# Reading a Mixed Surface: A Minibinder against Alpha-Ribazole Phosphatase

Some binding sites are greasy and some are charged; this one is both. The target is alpha-ribazole phosphatase from *Marinitoga*, an enzyme whose family takes part in making vitamin B12. At the site, apolar side chains such as Phe92, Trp106, Leu107 and Trp168 lie among charged ones such as Lys16, Glu96, Arg153, Lys166 and Glu169. A binder must bury the first group without leaving the second unsatisfied.

The binder is a 94-residue helical minibinder. Its third and fourth helices, with the loop between them and the C-terminal tail, supply most of the contacts. Every structure and every effect on binding described here was computed with a structure prediction model, and none was measured.

Target sequence: MKLLLLRHPETVANIKGIFNGWKDYPLTEKGKLQMKNIVKELEKIPVDRVFTSPLPRAYNLAKIIAEQKKIKVRVYEELKEINFGKFEGKTFQEIEKEFPDECKQWLDNYKTFKFPEGESFEDFNERISYFLKSIEKGANKTYLIVTHLGVIRVILTKIYNWDIDKMWEIQCENGKYIEVNIK

Starting binder sequence: MSFSPSASVEEIAREIEEYKRRHGLSDEELLERLLRLVLELQREIESSGDPEKIHSAMRRIVRAALEYFSPRRPSSPVARRLIILVIIRAEAFS

Computed backbone of the complex, before any changes:
């Protein structure tokens, strides 16, 4: 089976370098172009199912693709980006200034850190595992998963059985997808 | 080490490789130099009239570092931890 892991188009948060989990920001002009380009690219690629994060920056793209292909969009809370809690909408510099102890804890061990009023990485990682176990495996199926960078990184480490630290080395541009073949 | 303000990710990656070679640096030593550079850029943001330009420069440096290290896959736990710190300081989940 094949997974297409699609990162949402560029938003204002991406340009400003602010942390963006569950908070929503509009697409940039480049993000709108990225959306047009990926919809056109996927037009010629067979897709059996579309899974998406409910967050508008991902969901809105998934809905367009699913309507074009005349298939249902399947919404999964498990596909949301990590909840940054009180770090939402802030630059790293602002976080260091406003939450110095929490920032140090995060940098010392991201795997166990829980964002104030947000998620722990452990819970984020676990809910993505639940998503992967819940999807039906089909030998010749192609699934499109419209989601976020953090989710894509975690999915890839799980599929390839990599050390979780390796997720930080994974790159995926806004409005682009990574193709993965699994048994 | 220093880069042109308009340097591409590819140009920065080549300069990182050349800098490492010229100075005989280990992966760990190179990552410590990159972290220091990112920290210097972070300090400049507070006095900058264009903080988005500095964020863009930091992101290009991180992308270039990833381009250099991805095929080499540093095996040291310290080197892996330093690359995570560079990434977190310049770019996070989104």
């Amino acid at each position: 089976m094949k997974l297409l892991l699609l990162r949402h188009p560029e938003t204002v948060a991406n340009i400003k370098g602010i942390f963006n989990g569950w908070k929503d920001y509009p697409l940039t002009e480049k993000g709108k172009l990225q959306m047009k380009n990926i919809v056109k690219e996927l037009e010629k690629i067979p897709v059996d199912r579309v899974f998406t994060s409910p967050l508008p920056r991902a969901y809105n793209l998934a809905k367009i693709i699913a309507e074009q292909k005349k298939i249902k969009v399947r919404v999964y809370e498990e596909l949301k980006e990590i909840n940054f809690g009180k770090f939402e909408g802030k630059t790293f510099q602002e976080i260091e200034k406003e939450f110095p102890d929490e920032c140090k804890q995060w940098l010392d061990n991201y795997k166990t850190f829980k964002f104030p009023e947000g998620e722990s990485f452990e819970d984020f990682n676990e809910r993505i595992s639940y998503f992967l176990k819940s999807i039906e495996k089909g030998a010749n199926k192609t699934y499109l998963i419209v989601t976020h960078l953090g989710v894509i990184r975690v999915i890839l480490t799980k599929i390839y059985n990599w050390d979780i630290d390796k997720m930080w080395e994974i790159q995926c541009e806004n409005g682009k997808y990574i193709e993965v073949n699994i048994k | 080490m220093s880069f042109s303000p308009s340097a591409s990710v590819e140009e920065i990656a080549r300069e990182i490789e050349e800098y490492k070679r010229r100075h005989g640096l280990s992966d760990e030593e190179l990552l410590e130099r990159l972290l220091r550079l990112v920290l210097e850029l972070q300090r400049e943001i507070e006095s900058s009239g264009d903080p988005e330009k500095i964020h863009s420069a930091m992101r290009r440096i991180v992308r270039a570092a990833l381009e250099y290290f991805s095929p080499r896959r540093p095996s040291s736990p310290v080197a892996r931890r330093l690359i995570i710190l560079v990434i977190i300081r310049a770019e996070a989940f989104s």

Each variant below was built on the best design so far and compared with it.

## 1. I87Y

Ile87 sits on helix 4 of the binder, where it packed against the target's Trp168. The edit I87Y replaced it with a larger, aromatic side chain carrying a hydroxyl group.

Within the binding region of the binder, I87Y was predicted to disfavor binding to the target strongly, so the starting design remained the best design so far. The model could not place the variant's interface with confidence, so no new contacts can be read. The greater bulk of tyrosine may be what this position could not accept.

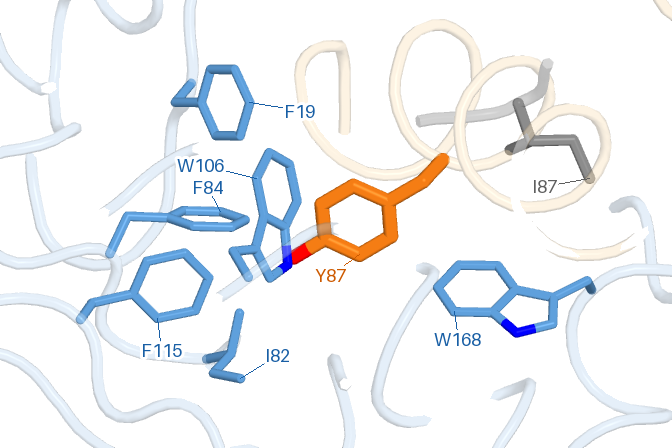
Close-up of I87Y, with the old side chain in gray, the new one in orange and target residues including Phe19, Trp106 and Trp168 in blue. Each close-up shows one of several predicted models, with close polar atoms joined by dashes; the description keeps to bonds found in a majority of the models.

## 2. H55Y and V78E

His55, on helix 3, and Val78, on helix 4, had no steady contact with the target. H55Y introduced an aromatic ring, and V78E a negative charge.

The pair was flagged as a possible affinity gain by the prediction, and both edits were carried forward. Tyr55 now packed on the target's Lys16, Gly17 and Thr91 and hydrogen-bonded to Gln93, while Glu78 still made no steady contact. Elsewhere, binder Arg59 gained a hydrogen bond to the backbone of Asn14, and Pro71 gained contacts with Trp162 and Lys166. The new tyrosine contacts probably helped, but the edits were not tested separately.

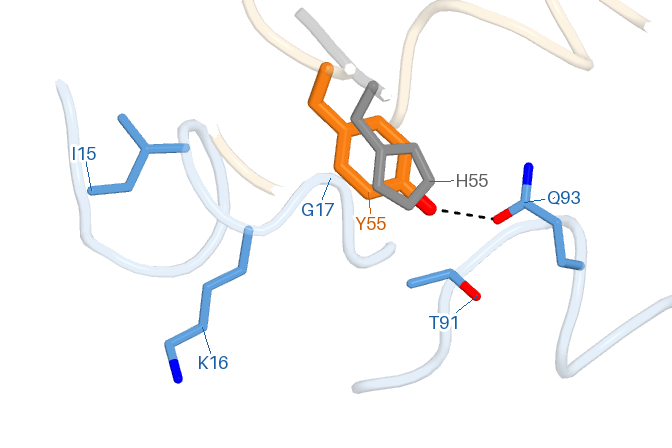
Close-up of H55Y, showing the target's Ile15, Lys16, Gly17, Thr91 and Gln93.

## 3. I88F and E91D

Ile88, on helix 4, packed on the target's Phe92, Trp106, Leu107 and Trp168. Glu91, just beyond that helix, formed a salt bridge with Arg153. I88F enlarged the first side chain; E91D shortened the second while keeping its charge.

After I88F and E91D, the predicted affinity for the target was far lower, and neither edit was kept. Neither new side chain had a reliable position in the model. A larger ring at 88 or a shorter acid at 91 could each be to blame, and this variant cannot say which.

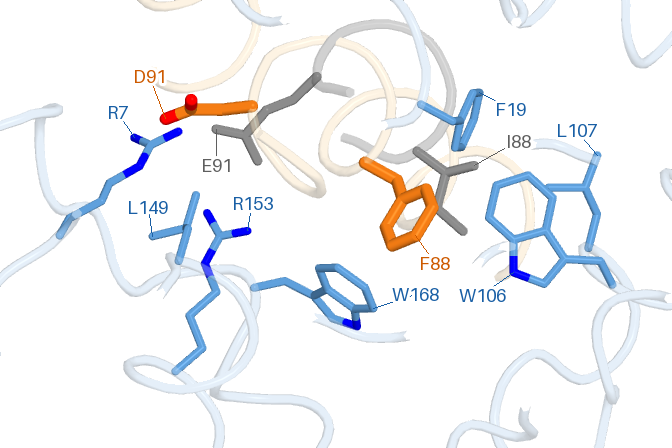
Close-up of I88F and E91D, showing target residues including Trp106, Leu107, Arg153 and Trp168.

## 4. S70V

Ser70 lies in the loop between helices 3 and 4, making only slight contact with the target's Lys166 and Glu169. S70V exchanged its small polar side chain for an apolar one.

The computed effect of S70V was highly unfavorable for binding, and the best design so far stood. Val70 did pack on Glu169, but neighboring Pro71 lost its contacts with Trp162, Lys166 and Glu169. An apolar side chain against a charged glutamate is a poor match, which may have contributed.

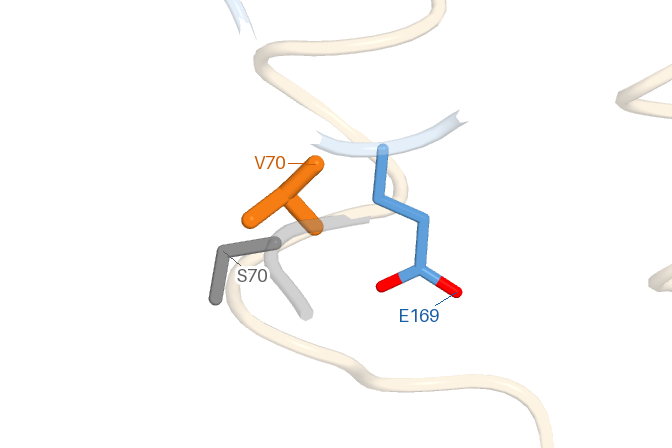
Close-up of S70V, showing the target's Glu169.

## 5. Q42E

Gln42, on helix 2, packed on the target's Gln93. Q42E kept nearly the same size but added a negative charge.

With Q42E, the predicted affinity for the target worsened greatly, and the edit was dropped. Glu42 kept only a faint contact with Gln93. Tyr55 no longer packed on Thr91, and Pro71 lost its contacts with Trp162 and Lys166. Since size hardly changed, the added charge is the likelier cause.

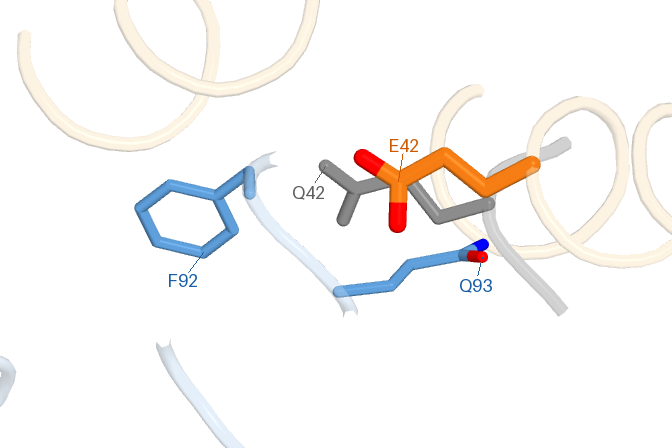
Close-up of Q42E, showing the target's Phe92 and Gln93.

## 6. L66Y

Leu66, on helix 3, packed on the target's Glu169 and Gln171. L66Y put a bulkier aromatic side chain with a polar hydroxyl in its place.

Should L66Y be adopted, the target would be expected to be held much more weakly, so Leu66 was retained. The variant's contacts were too uncertain to interpret. Tyrosine's extra size is a plausible reason, though the model offers no contact to confirm it.

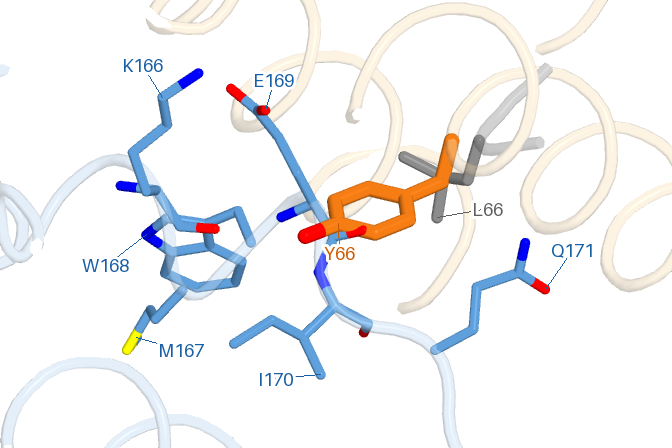
Close-up of L66Y laid onto the earlier design's pose, showing target residues including Trp168, Glu169 and Gln171.

## 7. I84R

Ile84, on helix 4, packed on the target's Tyr110, Asp165 and Trp168. I84R replaced this apolar side chain with a long, positively charged one.

At this point in the binding region, I84R was predicted to favor binding to the target, and it joined the best design so far. Arg84 still packed on Tyr110 and Trp168 and added a hydrogen bond to the backbone of Leu107. Binder Arg72 also gained a hydrogen bond to Tyr160, although Tyr55 lost its packing on Lys16 and Ala92 its packing on Phe19. Arginine may suit this spot because it is long enough to pack and polar enough to hydrogen-bond.

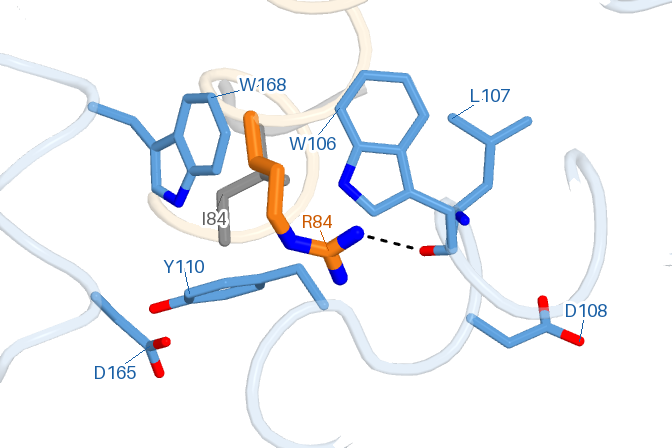
Close-up of I84R, showing target residues including Leu107, Tyr110, Asp165 and Trp168.

## 8. I87V and A92G

Ile87 still packed on the target's Trp168, and Ala92, in the C-terminal tail, packed on Asn14. I87V trimmed the first side chain slightly; A92G removed the second altogether.

The prediction marked this pair as a possible affinity gain, and both edits were carried forward. Val87 kept its packing on Trp168, while Gly92 made only slight contact with Phe19. Binder Ser75 gained a hydrogen bond to Lys166, but Ser94 lost its hydrogen bonds to His8. Valine evidently preserved the apolar contact; how much each edit contributed is unknown.

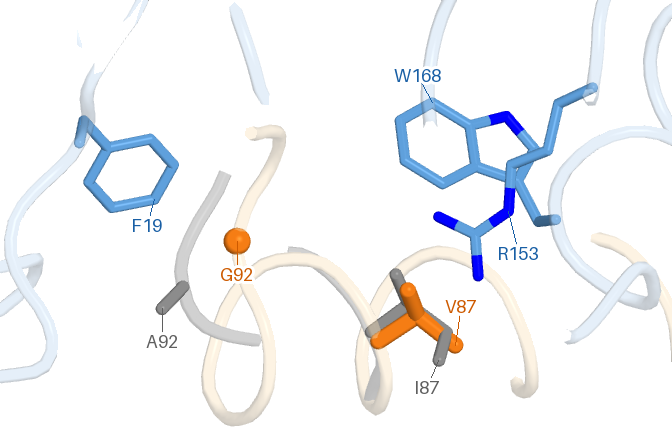
Close-up of A92G and I87V, with the old binder laid onto the new pose and the target's Phe19, Arg153 and Trp168 shown.

## 9. E46Q and I88V

Glu46, on helix 2, lightly touched the target's Lys97, and Ile88 held its place against Phe92, Trp106, Leu107 and Trp168. E46Q removed a negative charge, and I88V shortened an apolar side chain.

After E46Q and I88V, the predicted affinity was far lower, and the best design so far was unchanged. Gln46 had no steady contact, and Val88 lost Leu107. The salt bridge between binder Glu91 and target Arg153 also disappeared, as did Val87's packing on Trp168. Lost charge and lost apolar bulk are both reasonable suspects, but they cannot be separated here.

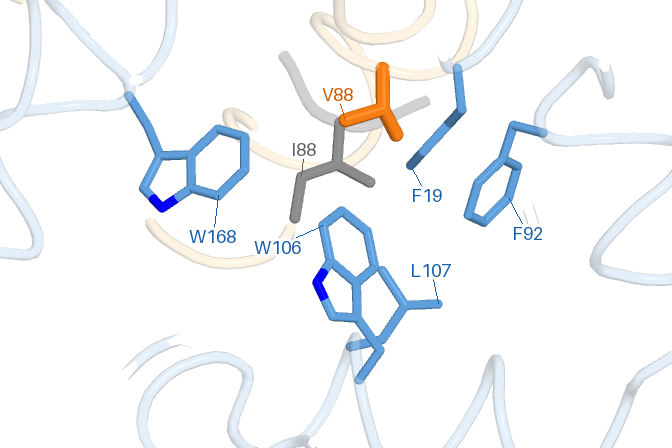
Close-up of I88V, showing the target's Phe19, Phe92, Trp106, Leu107 and Trp168.

## 10. E91V and F93L

Glu91 was paired with the target's Arg153. Phe93, in the tail, packed on Phe19, Ile82, Phe84, Gly150 and Trp168. E91V replaced an acid with an apolar side chain, and F93L replaced an aromatic ring with a smaller apolar group.

The computed effect of the pair was unfavorable for binding, and neither edit was kept. Val91 packed on Gly17 instead of pairing with Arg153, while Leu93 touched Phe19, Phe84 and Trp106. Losing the negative partner of Arg153 may have cost affinity, but the edit at 93 came with it.

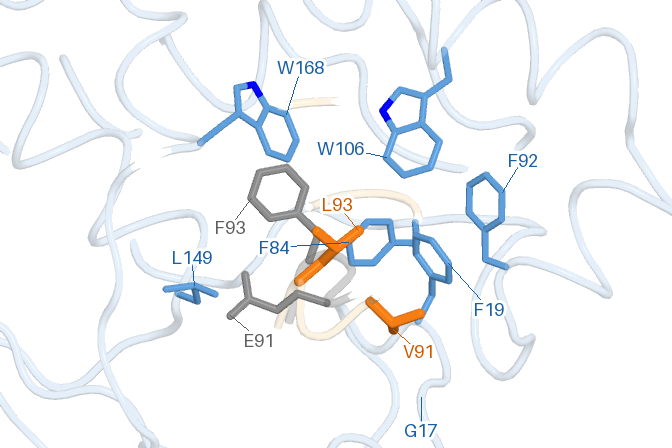
Close-up of F93L and E91V, showing target residues including Gly17, Phe19, Phe84, Trp106 and Trp168.

## 11. L85E and R89N

Both residues lie on helix 4. Leu85 packed on the target's Leu107, while Arg89 packed on Phe92 and formed a salt bridge with Glu96. L85E put a charge in an apolar contact, and R89N removed a positive one.

With L85E and R89N, the predicted affinity for the target worsened greatly, and both were set aside. Glu85 had no steady contact; Asn89 still packed on Phe92 but lost the salt bridge. Both changes oppose the local chemistry, so either or both may be responsible.

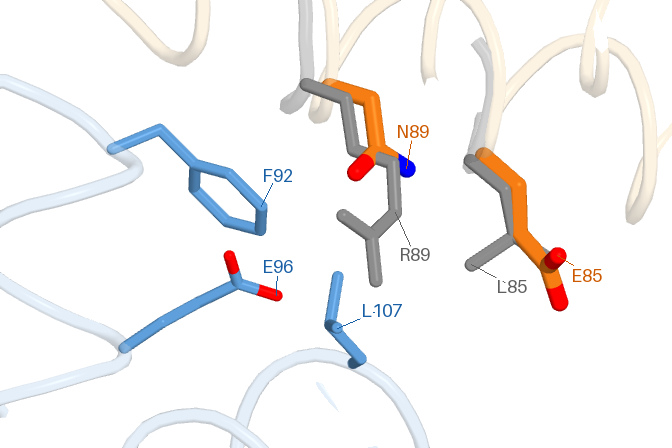
Close-up of R89N and L85E, showing the target's Phe92, Glu96 and Leu107.

## 12. I83L

Ile83, on helix 4, packed on the target's Trp168 and Glu169. I83L kept the side chain apolar and similar in size but changed its shape.

Should I83L be adopted, the target would be expected to be held about equally tightly; the edit was not carried forward. Leu83 made only slight contact with Glu169. Pro71 lost its contacts with Trp162, Lys166 and Glu169, while binder Arg73 gained a salt bridge with Glu169. These gains and losses may roughly have balanced.

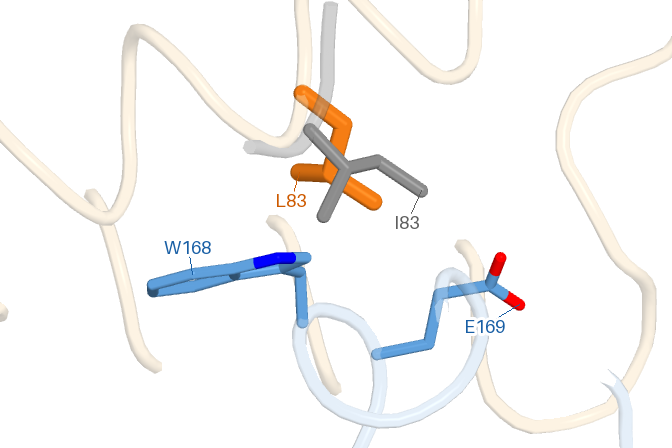
Close-up of I83L, showing the target's Trp168 and Glu169.

## 13. R63E

Arg63, on helix 3, only grazed the target's Gln171 in the best design so far. R63E reversed its charge.

R63E was predicted to have a nearly neutral influence on binding to the target, and Arg63 was retained. Glu63 packed on Gln171. With so little contact at the outset, the reversal may simply have had little to disturb.

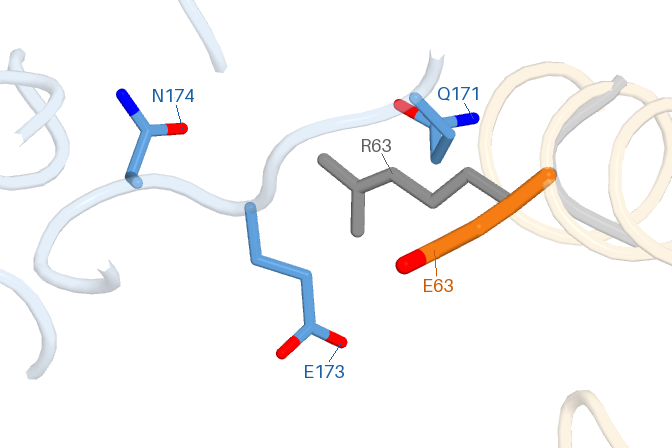
Close-up of R63E, showing the target's Gln171, Glu173 and Asn174.

## 14. F93G

Phe93 again packed on the target's Phe19, Ile82, Phe84, Gly150 and Trp168. F93G, tested alone, removed the whole side chain.

The prediction flagged F93G as a possible affinity gain, and the edit was carried forward. Gly93 only brushed Asn14, Ile18 and Phe19. Binder Arg59 gained a hydrogen bond to the backbone of Ile15, but Ser94 lost its backbone hydrogen bond to Arg7 and its packing on Asn20. The contacts do not readily explain a gain after so much packing was lost.

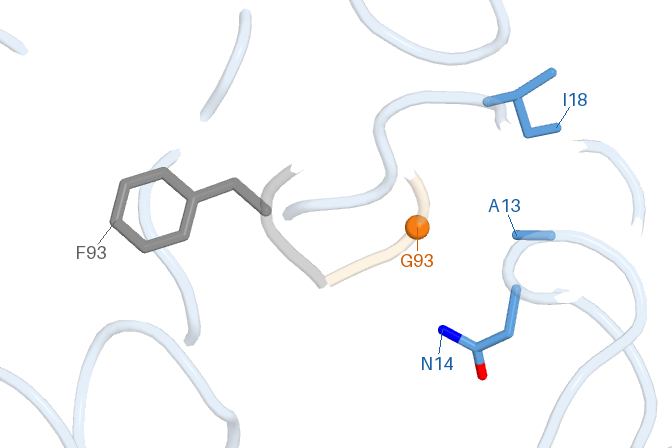
Close-up of F93G, with the old binder laid onto the new pose and the target's Ala13, Asn14 and Ile18 shown.

## 15. G93L

Gly93 made only slight contact with the target's Asn14, Ile18 and Phe19. G93L returned an apolar side chain to the position.

After G93L, the predicted affinity for the target was lower, and Gly93 stayed. Leu93 packed on Phe84 and Trp168, yet Ile45 lost its packing on Gln93 and Arg59 its hydrogen bond to the backbone of Ile15. Side-chain bulk at 93 may therefore cost more than its own contacts return.

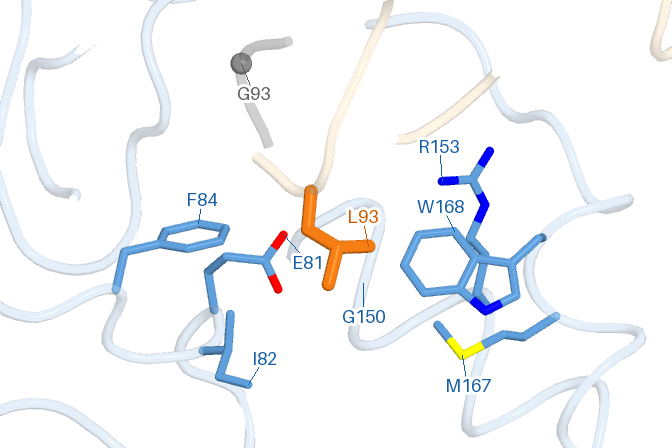
Close-up of G93L, with the old binder laid onto the new pose and target residues including Phe84, Arg153 and Trp168 shown.

## 16. S94K

Ser94, the last residue of the binder, made a backbone hydrogen bond to the target's His8. S94K introduced a long, positively charged side chain.

The computed effect of S94K was highly unfavorable for binding, and the edit was rejected. Lys94 made only slight contact with Arg7, Asn14, Glu81 and Phe84, and the hydrogen bond to His8 was gone. Placing a positive charge near Arg7, which is also positive, may have hurt, although Glu81 lay nearby too.

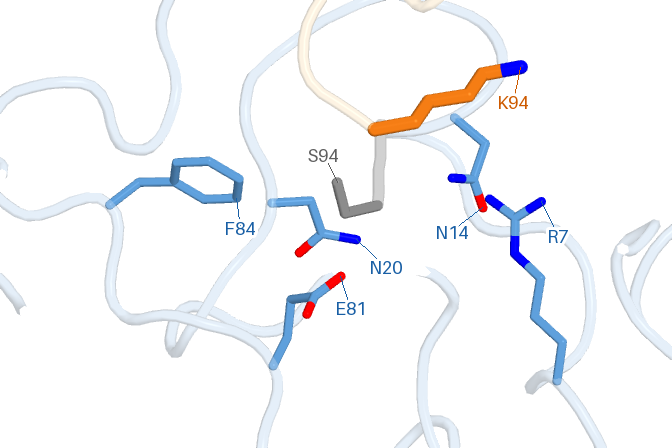
Close-up of S94K, showing the target's Arg7, Asn14, Asn20, Glu81 and Phe84.

## 17. I88L

Ile88 packed on the target's Phe92, Trp106, Leu107 and Trp168. I88L, tested alone, kept the same number of carbon atoms but moved the branch.

With I88L, the predicted affinity for the target worsened, and Ile88 was kept. Leu88 held Phe92, Trp106 and Trp168 and reached Phe19, but lost Leu107. Because size and polarity were nearly unchanged, the shape of the side chain probably mattered.

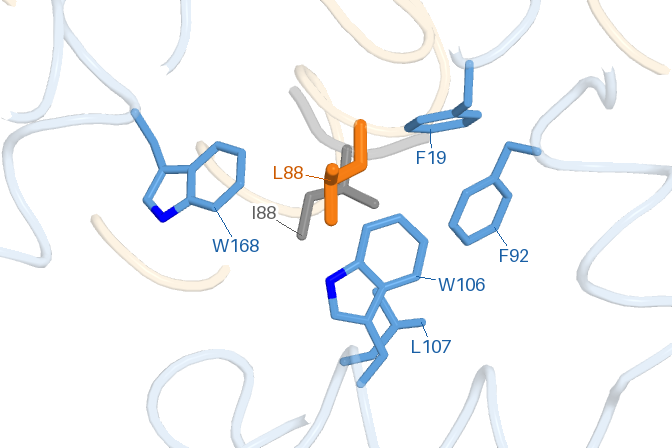
Close-up of I88L, showing the target's Phe19, Phe92, Trp106, Leu107 and Trp168.

## The final design

The overall best was the variant formed at F93G. It carries H55Y, V78E, I84R, I87V, A92G and F93G, and its predicted affinity is far higher than that of the starting design.

Final binder sequence: MSFSPSASVEEIAREIEEYKRRHGLSDEELLERLLRLVLELQREIESSGDPEKIYSAMRRIVRAALEYFSPRRPSSPEARRLIRLVVIRAEGGS

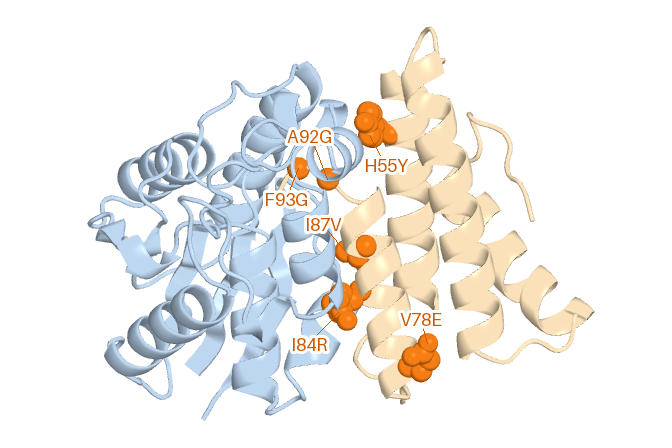
The whole final complex, with the target in pale blue, the binder in pale orange and the side chains that differ from the start as orange spheres.

## What this target wants from a binder

The predictions favor a helix 4 that is apolar where it meets Trp168, Trp106, Leu107 and Phe92. Position 88 is the most exacting: isoleucine outperformed leucine in a direct test, and the variants containing phenylalanine or valine also fared worse, though each included a second edit. Position 87 favors a compact apolar residue, with valine acceptable and tyrosine strongly disfavored. Position 83 tolerates isoleucine or leucine. Position 84 favors arginine, which can pack on Tyr110 and Trp168 while hydrogen-bonding to the backbone of Leu107.

Around this core, charges should be matched. Glu91 opposite Arg153 and Arg89 opposite Glu96 appear worth keeping, as does apolar Leu85 against Leu107, although the evidence comes from paired edits. On helix 3, Tyr55 is a promising partner for Lys16, Gly17, Thr91 and Gln93, and Leu66 is preferred to tyrosine. Position 63 is forgiving. Neutral Gln42 is favored over glutamate, and small, polar Ser70 over valine.

At the tail, the predictions favor glycine at 93 and serine rather than lysine at 94. What to avoid, then, is bulk at 87, 66 or 93, unmatched charge, and the assumption that more contacts always mean tighter binding: F93G gave up many and was still predicted to improve the design.